The target is the autoproteolytic subunit of DNA polymerase V, an error-prone translesion polymerase, from Oxalobacter. The sequence shown may be one domain of the protein.

Target sequence: MATVFPLPHTDSANSRIDLNDIFNIHKPSCFLLRVKGESMTGIGIFEGDTVVVDRSIPPRNSHIVVAAVNGRFLIRRLQKNRTTVRLLPENPAYRAIEPAQGEEMQVWGVVTACLKKLL

Starting binder, a 92-residue minibinder: MSAIERLIRRQIRFLERNRLADLRFLEARGLLTPRRRANIERFYDTIINNLRQRLAAGGGARVPLPDVDVDSNYDDDEEEERRRRRRRRRRQ

Structure prediction before any mutation:
């Protein structure tokens, strides 16, 4: 039988790690959303995970973003070059999304963290 | 008012401003269709209503987070829409 090491009593807020500070969640532009799809499993984002999305960050090439496409808010990797804008999955079962002629895909926000609850 | 309640109220105000900005951005470019407006409004309403529920529950843990990446396989819906368009054209 292994001895369970008791956690020390902490009575000090001064020693607390504040995840809001680490992940910049205190910003009003930051939002927590629950992942429902499997398009990004290749980089460790799975259904049930929580993503931190920041609406104040300008989207750039290779950022993971929440994007609006034909009425769907999806999580994808942004491929943005001078001539090309595409949404890339990180799962081989999915295909890249290219905006239709005469339409723009709209990036809603940049995903800055993925939080996984293990208990 | 608690710190978490103050944060949630700030988030709601930020989202209301962002909704207007997103709509204006598309409208200025001639890209705001009724479908895009409805989708944008629904997405923002879903998040804002979730935040309001959290305020009513005093920041309670029983309020689930809003979902994202729902129906993530975009290709299936696009293929079905193309099939519907082909059926309509046959009758025209």
């Amino acid at each position: 039988m292994a001895t369970v090491f008791p956690l020390p009593h902490t009575d000090s807020a001064n020693s607390r790690i504040d995840l809001n500070d680490i992940f910049n969640i205190h910003k009003p532009s930051c939002f927590l959303l629950r992942v429902k799809g499997e398009s990004m499993t290749g980089i460790g984002i799975f259904e049930g995970d929580t993503v931190v999305v920041d609406r104040s960050i300008p989207p750039r090439n290779s950022h993971i973003v929440v994007a609006a496409v034909n009425g769907r808010f999806l999580i994808r990797r942004l491929q943005k070059n001078r001539t090309t804008v595409r949404l890339l999955p990180e799962n081989p079962a999915y295909r890249a999304i290219e905006p239709a002629q005469g339409e723009e895909m709209q990036v809603w926000g940049v995903v800055t963290a993925c939080l996984k609850k293990l208990l | 008012m608690s710190a978490i309640e103050r944060l949630i109220r700030r988030q709601i105000r930020f989202l209301e401003r962002n909704r207007l900005a997103d709509l204006r951005f598309l409208e200025a470019r001639g890209l705001l269709t009724p479908r895009r407006r409805a989708n944008i409004e629904r997405f923002y309403d879903t998040i804002i209503n979730n935040l309001r529920q959290r305020l009513a529950a005093g920041g309670g843990a029983r309020v689930p987070l809003p979902d994202v990446d729902v129906d993530s396989n975009y290709d299936d819906d696009e293929e079905e829409e193309r099939r519907r368009r082909r059926r309509r054209r046959r009758r025209q």

The site consists of target strands bearing F31, L33, F73 and W108, bordered by loops carrying P28, S39 and R55. The binder meets it with three helices and the long loop before helix 3. Structures and outcomes alike are computed here, so nothing said about binding has been measured. Each round mutates the baseline, the best design so far.

Q: What happens with Q11I+N39S+S72Y?

A: The design ranks far worse, and no reliable pose emerges to explain why. In the baseline, Q11 in helix 1 hydrogen bonds to the target's C30 backbone, N39 in helix 2 rests on target G71, and S72 in helix 3 hydrogen bonds to target S39 and R76. Isoleucine cannot make that side-chain bond, and tyrosine may be too bulky for the serine's place.

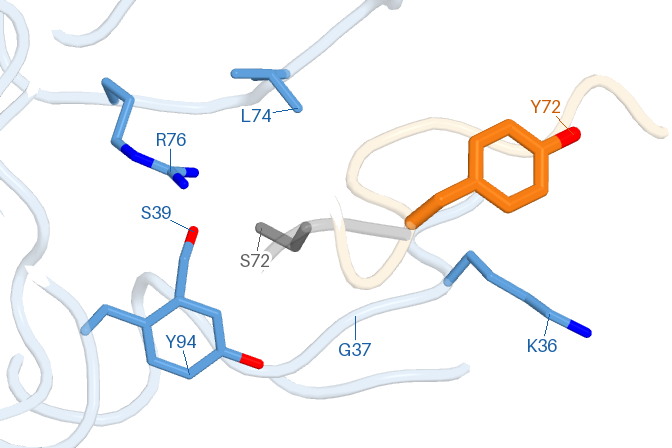
S72Y near target S39 and R76, with the old side chain in gray, the new in orange and target residues in blue. Here and below, any dashes link polar atoms that lie close in one sampled model; only those that persist from model to model count as bonds in the text.

Q: How does D67I+D69G, in the long loop, fare?

A: It is predicted to bind worse. I67 settles against target R34, but glycine gives up D69's salt bridge to target R76 and its hydrogen bond to target S39. Leaving that arginine without its acidic partner is a plausible cost.

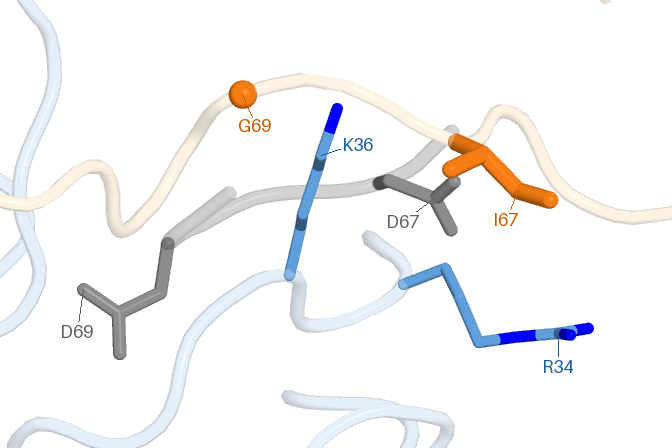
D69G and D67I with target R34 and K36, the old binder laid onto the new pose.

Q: What about Q11D+Y44Q+V70W+S72W?

A: This is far inferior by the score. The pose moves, and D11 leaves target P28, F31 and C30 for R55 and W108. In helix 2, Q44 loses the tyrosine's hydrogen bond to target W108. W70 still lies against target K36, but W72 loses the serine's bonds to target S39 and R76. With so much displaced, no single cause stands out.

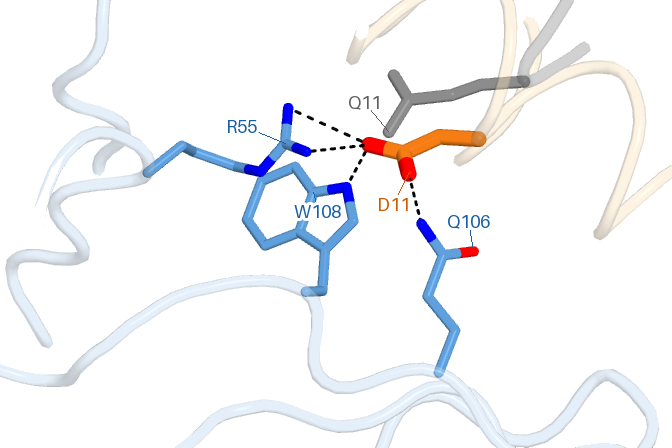
Q11D with target R55, Q106 and W108, the old binder superimposed on the new pose.

Q: Does R35F+D71E change anything?

A: The pair is predicted to be harmless, but no improvement. F35 in helix 2 only grazes target N70. E71 in helix 3 reaches target Y94, while the binder's Y74 and D77 lose their partners. Gains and losses may cancel, and the starting design stays the baseline.

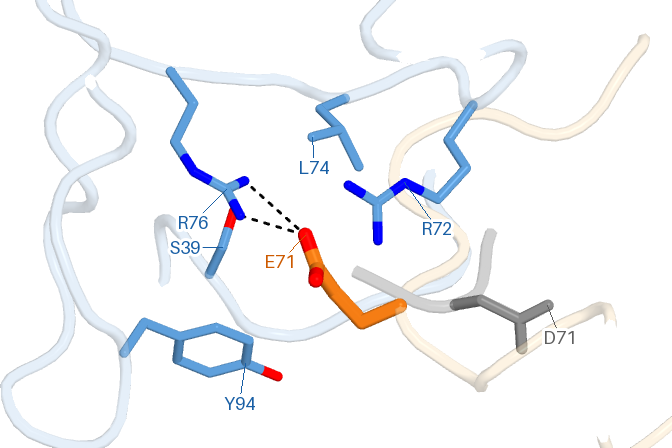
D71E among target S39, R72, R76 and Y94.

Q: Where does Y44W+D67E land?

A: It ranks better and becomes the baseline. W44 trades the tyrosine's hydrogen bond for packing against target W108 and R55, and a broad indole suits both an aromatic neighbor and arginine's flat, charged end. The longer E67 now lies along target R34. Helix 1 also gains hydrogen bonds, from N18 to target R55 and D22 to target Q106. Either mutation could be responsible.

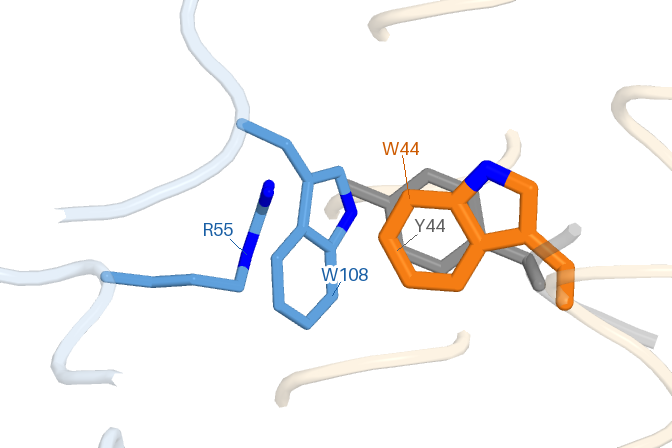
Y44W beside target R55 and W108.

Q: What follows from R10F+R35Q+D71N?

A: Predicted binding is worse. F10 keeps helix 1's contact with target P28, and Q35 removes a positive charge near target R72. In this baseline, however, D71 holds the salt bridge to target R76 and a hydrogen bond to target S39. Neutral N71 holds neither, and the pose shifts. Again, the lost acid is a likely cause.

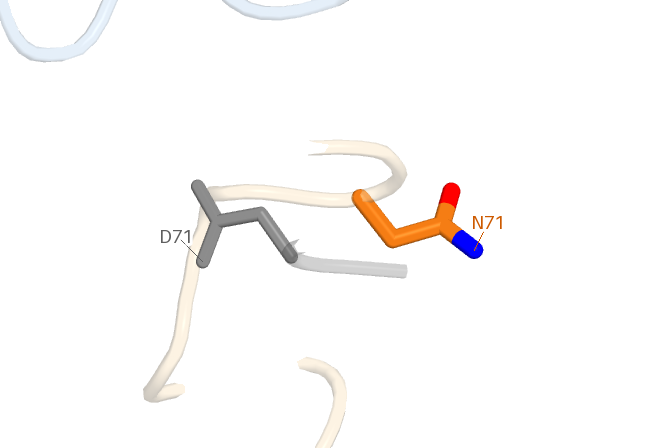
D71N, with the old binder laid onto the new pose and no target residue near enough to draw.

Q: How is L7F+F43Y+V68E received?

A: It ranks far worse, with no dependable pose. In the baseline, L7 in helix 1 touches target H26 and P28, and F43 in helix 2 sits against target F73 and W108. The loop's V68 rests on target L33 while pairing backbones with target R34. A charge on that greasy surface could be costly, though V68E is not tested alone.

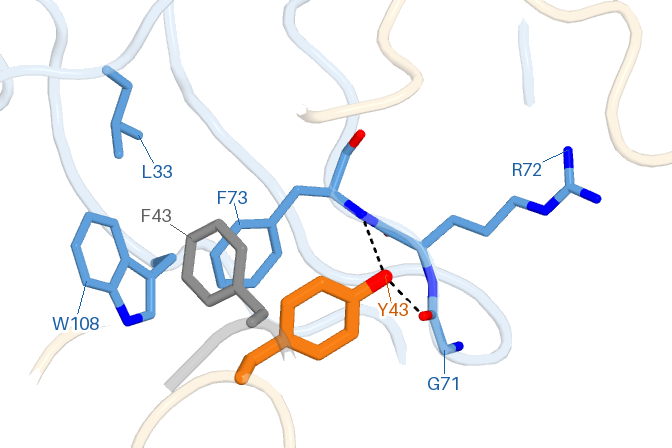
F43Y near target L33, F73 and W108.

Q: And L15P+P66L?

A: These are predicted to be very harmful, and the binder cannot be placed with confidence. L15 normally covers target F31 from within helix 1, where proline would probably disrupt the helix. P66 only brushes target L32, but its rigidity may help shape the loop.

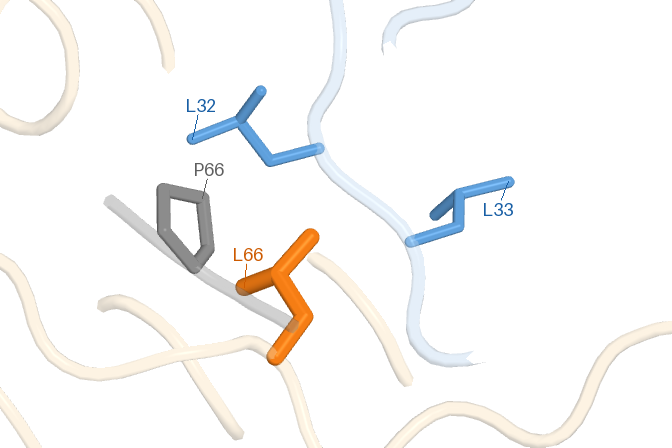
P66L beside target L32 and L33.

Q: What does R10A+Q11K+L31I do?

A: It is level by the score, so the baseline stays. A10 still touches target P28. K11 keeps the glutamine's contacts and adds hydrogen bonds to the target backbone at I25 and K27, whose carbonyls suit a lysine's amino group. In the loop after helix 1, I31 loses target E104, which may offset that gain as the pose shifts.

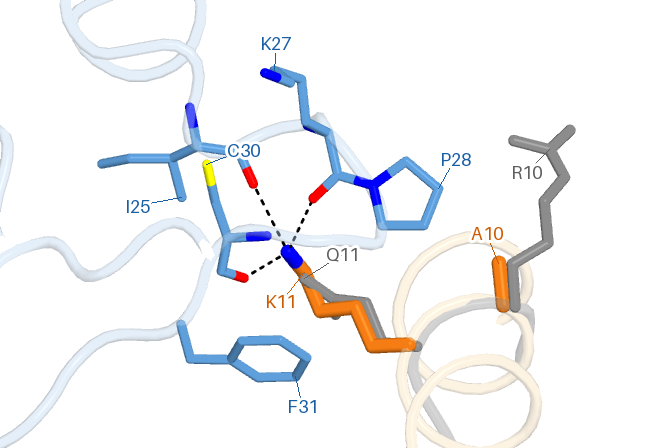
Q11K and R10A with target I25, K27, P28, C30 and F31.

Q: How does R36L+F43Y+D77R+E78Q compare?

A: It ranks about the same and is not kept. In a shifted pose, L36 in helix 2 leaves target N70 for E104. Y43 keeps target F73, loses W108, and hydrogen bonds to the target's G71 and R72 backbone. In helix 3, R77 forfeits the salt bridge to target R72, while Q78 meets target R95. Tyrosine at 43 can evidently be tolerated in some combinations.

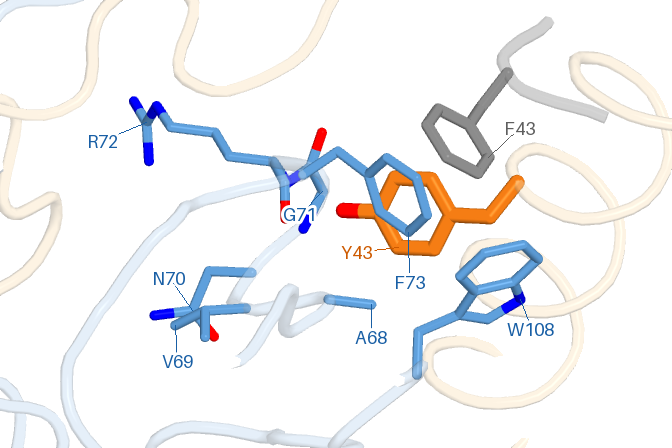
F43Y with target A68, G71, R72, F73 and W108.

Q: What comes of L7W+R36Q+V70P+Y74F?

A: The design is inferior by the score. W7 finds target I25 and the H26 backbone, and Q36 preserves the arginine's contacts. P70, however, loses the loop's backbone bonds to target R34 and K36, plausibly because proline has no amide hydrogen to donate. F74 in helix 3 slips off target L74 and I97 as the pose moves.

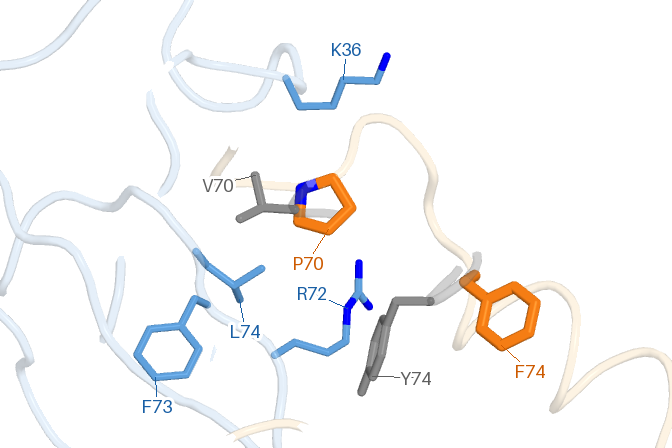
V70P and Y74F with target K36, R72, F73 and L74, the old binder overlaid on the new pose.

Q: What is the effect of Q11K+N39R+N73D+R90Q?

A: It is predicted to bind better, and all four mutations enter the baseline. K11 again bonds to the target backbone at I25, K27 and C30. R39 reaches the target's N70 backbone and lies against R72 despite their like charges. D73 and Q90 in helix 3 have no stable contact in this shifted pose. Since Q11K also appears in a round with no gain, it cannot simply take the credit.

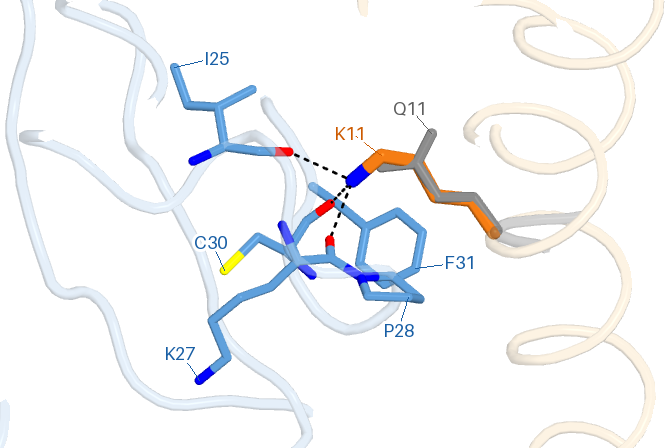
Q11K with target I25, K27, P28, C30 and F31.

Q: How does F25R+D69G+D75E turn out?

A: It is superior by the score and is carried forward. R25 in helix 1 and E75 in helix 3 hardly engage the target. D69, which in the preceding baseline again holds target S39 and R76, gives them up, though G69 keeps the backbone bond to target F73. Unlike in round 2, the binder's D71 takes over the salt bridge to R76. This suggests that the target needs an acid there, and that either position can supply it.

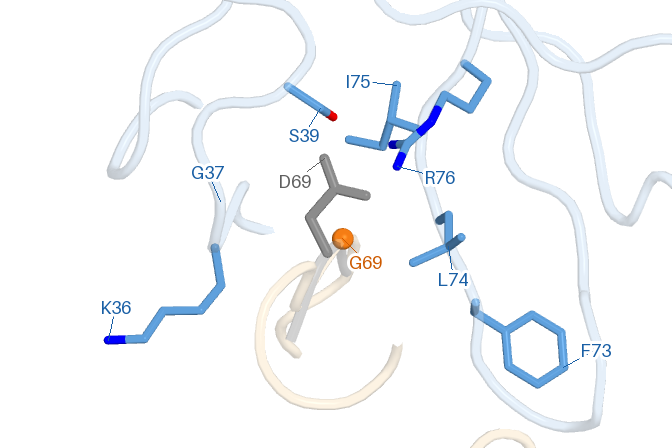
D69G among target G37, S39, F73 and R76.

Q: What does F14E+I40T bring?

A: Predicted binding is far worse. F14 in helix 1 spreads over target P28, S29, F31 and R55, whereas E14 holds none of them. In helix 2, the smaller, polar T40 barely reaches target G71 and F73, which isoleucine covers. Both mutations remove nonpolar packing, the likely reason for the drop.

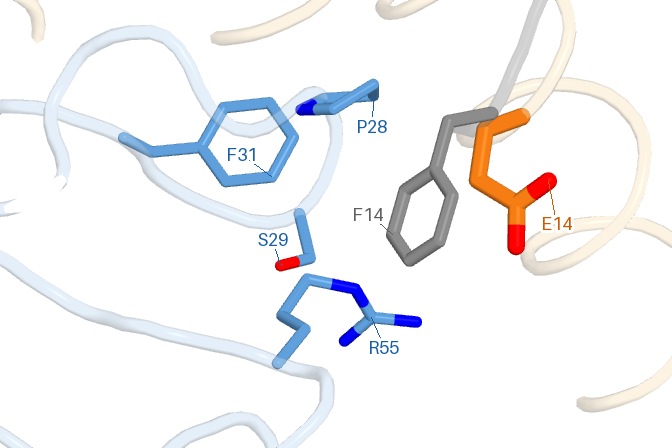
F14E near target P28, S29, F31 and R55.

Q: And F14L+L65F?

A: This design ranks far worse. L14 retains only target P28, and helix 1 loses its polar bonds to target R55. The loop's F65 keeps target L32 and T50 while exchanging R34 for L33. Hydrophobicity alone may not suffice at 14, where the ring's breadth seems to matter, although L65F could contribute.

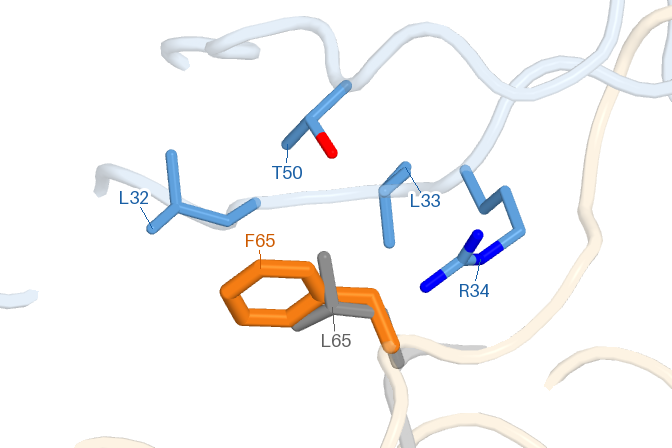
L65F with target L32, L33, R34 and T50.

Q: What happens with F14E+I40T+F43M?

A: The combination is predicted to be very harmful. Neither E14 nor T40 holds a lasting contact. M43 touches target A68, G71 and F73 but lets go of W108. Adding this flexible side chain does not rescue the pair from round 14.

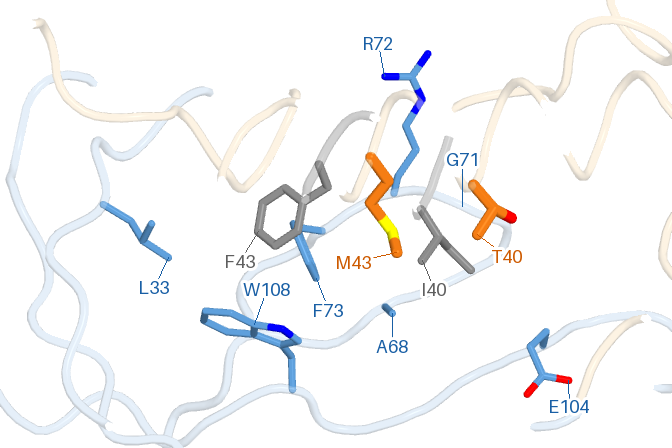
F43M and I40T with target A68, G71, F73 and W108.

Q: Where does I4W+F14E+F43M stand?

A: It ranks worse. Position 4 in helix 1 stays clear of the target, E14 only skims target P28, and M43 again misses target W108. The drop is smaller than in round 16, which hints that keeping I40 helps, though I4W also differs.

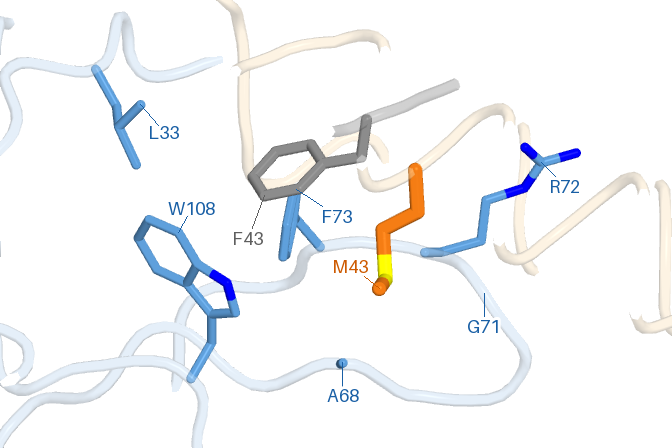
F43M with target A68, G71, F73 and W108.

Q: What about F43Y+I47M+G69Y+Y74W?

A: It is far inferior by the score. Y43 loses target W108, while M47 in helix 2 keeps target L33 and W108 and adds F31. Y69 exchanges the backbone bond to target F73 for contact with K36. W74 keeps target L74 and meets N70, but loses V69, R72 and I97. Since Y43 is tolerated in round 10, the added bulk at 69 and 74 is a reasonable suspect.

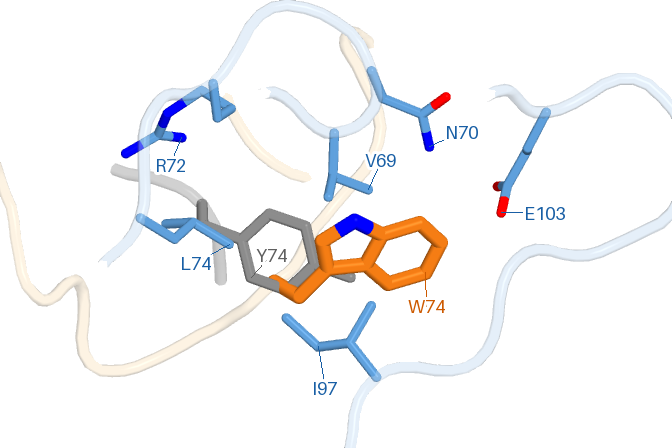
Y74W among target V69, N70, R72, L74 and I97.

The best design overall comes from round 13. It carries Q11K+F25R+N39R+Y44W+D67E+D69G+N73D+D75E+R90Q, ranks far better than the start, and has a confidently predicted interface.

Final sequence: MSAIERLIRRKIRFLERNRLADLRRLEARGLLTPRRRARIERFWDTIINNLRQRLAAGGGARVPLPEVGVDSDYEDDEEEERRRRRRRRQRQ

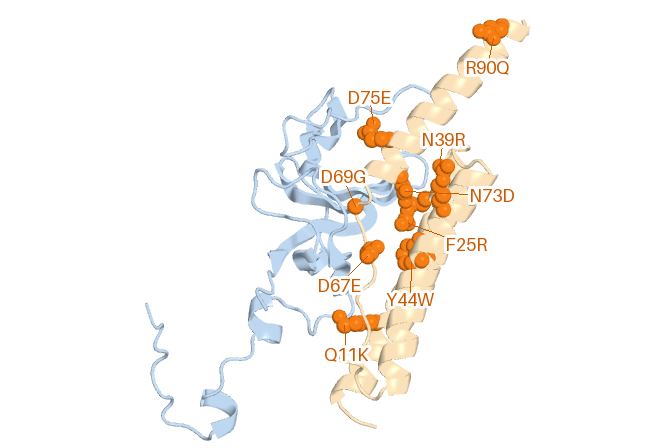
The whole final complex, with the target in pale blue, the binder in pale orange and side chains that differ from the start as orange spheres.

Mutations always come in groups here, so what this target wants is inferred from patterns. The predictions favor nonpolar cover over the target's strands: phenylalanine at binder position 14 and leucine at 15 against target F31, with I40, F43, W44 and I47 across target L33, F73 and W108. Lysine at 11 suits the target's backbone carbonyls from I25 to C30, and N18 and D22 complement target R55.

In the long loop, the predictions favor backbone pairing with target R34, K36 and F73, with a compact hydrophobic residue at binder position 68. They also favor an acid at 69 or 71 facing target S39 and R76, and tyrosine at 74 against target L74 and I97. Designs rank worse when they leave R76 without that acid, shrink or charge position 14, put proline at 15 or 70, charge position 68, or place bulky aromatics at 69 or 72.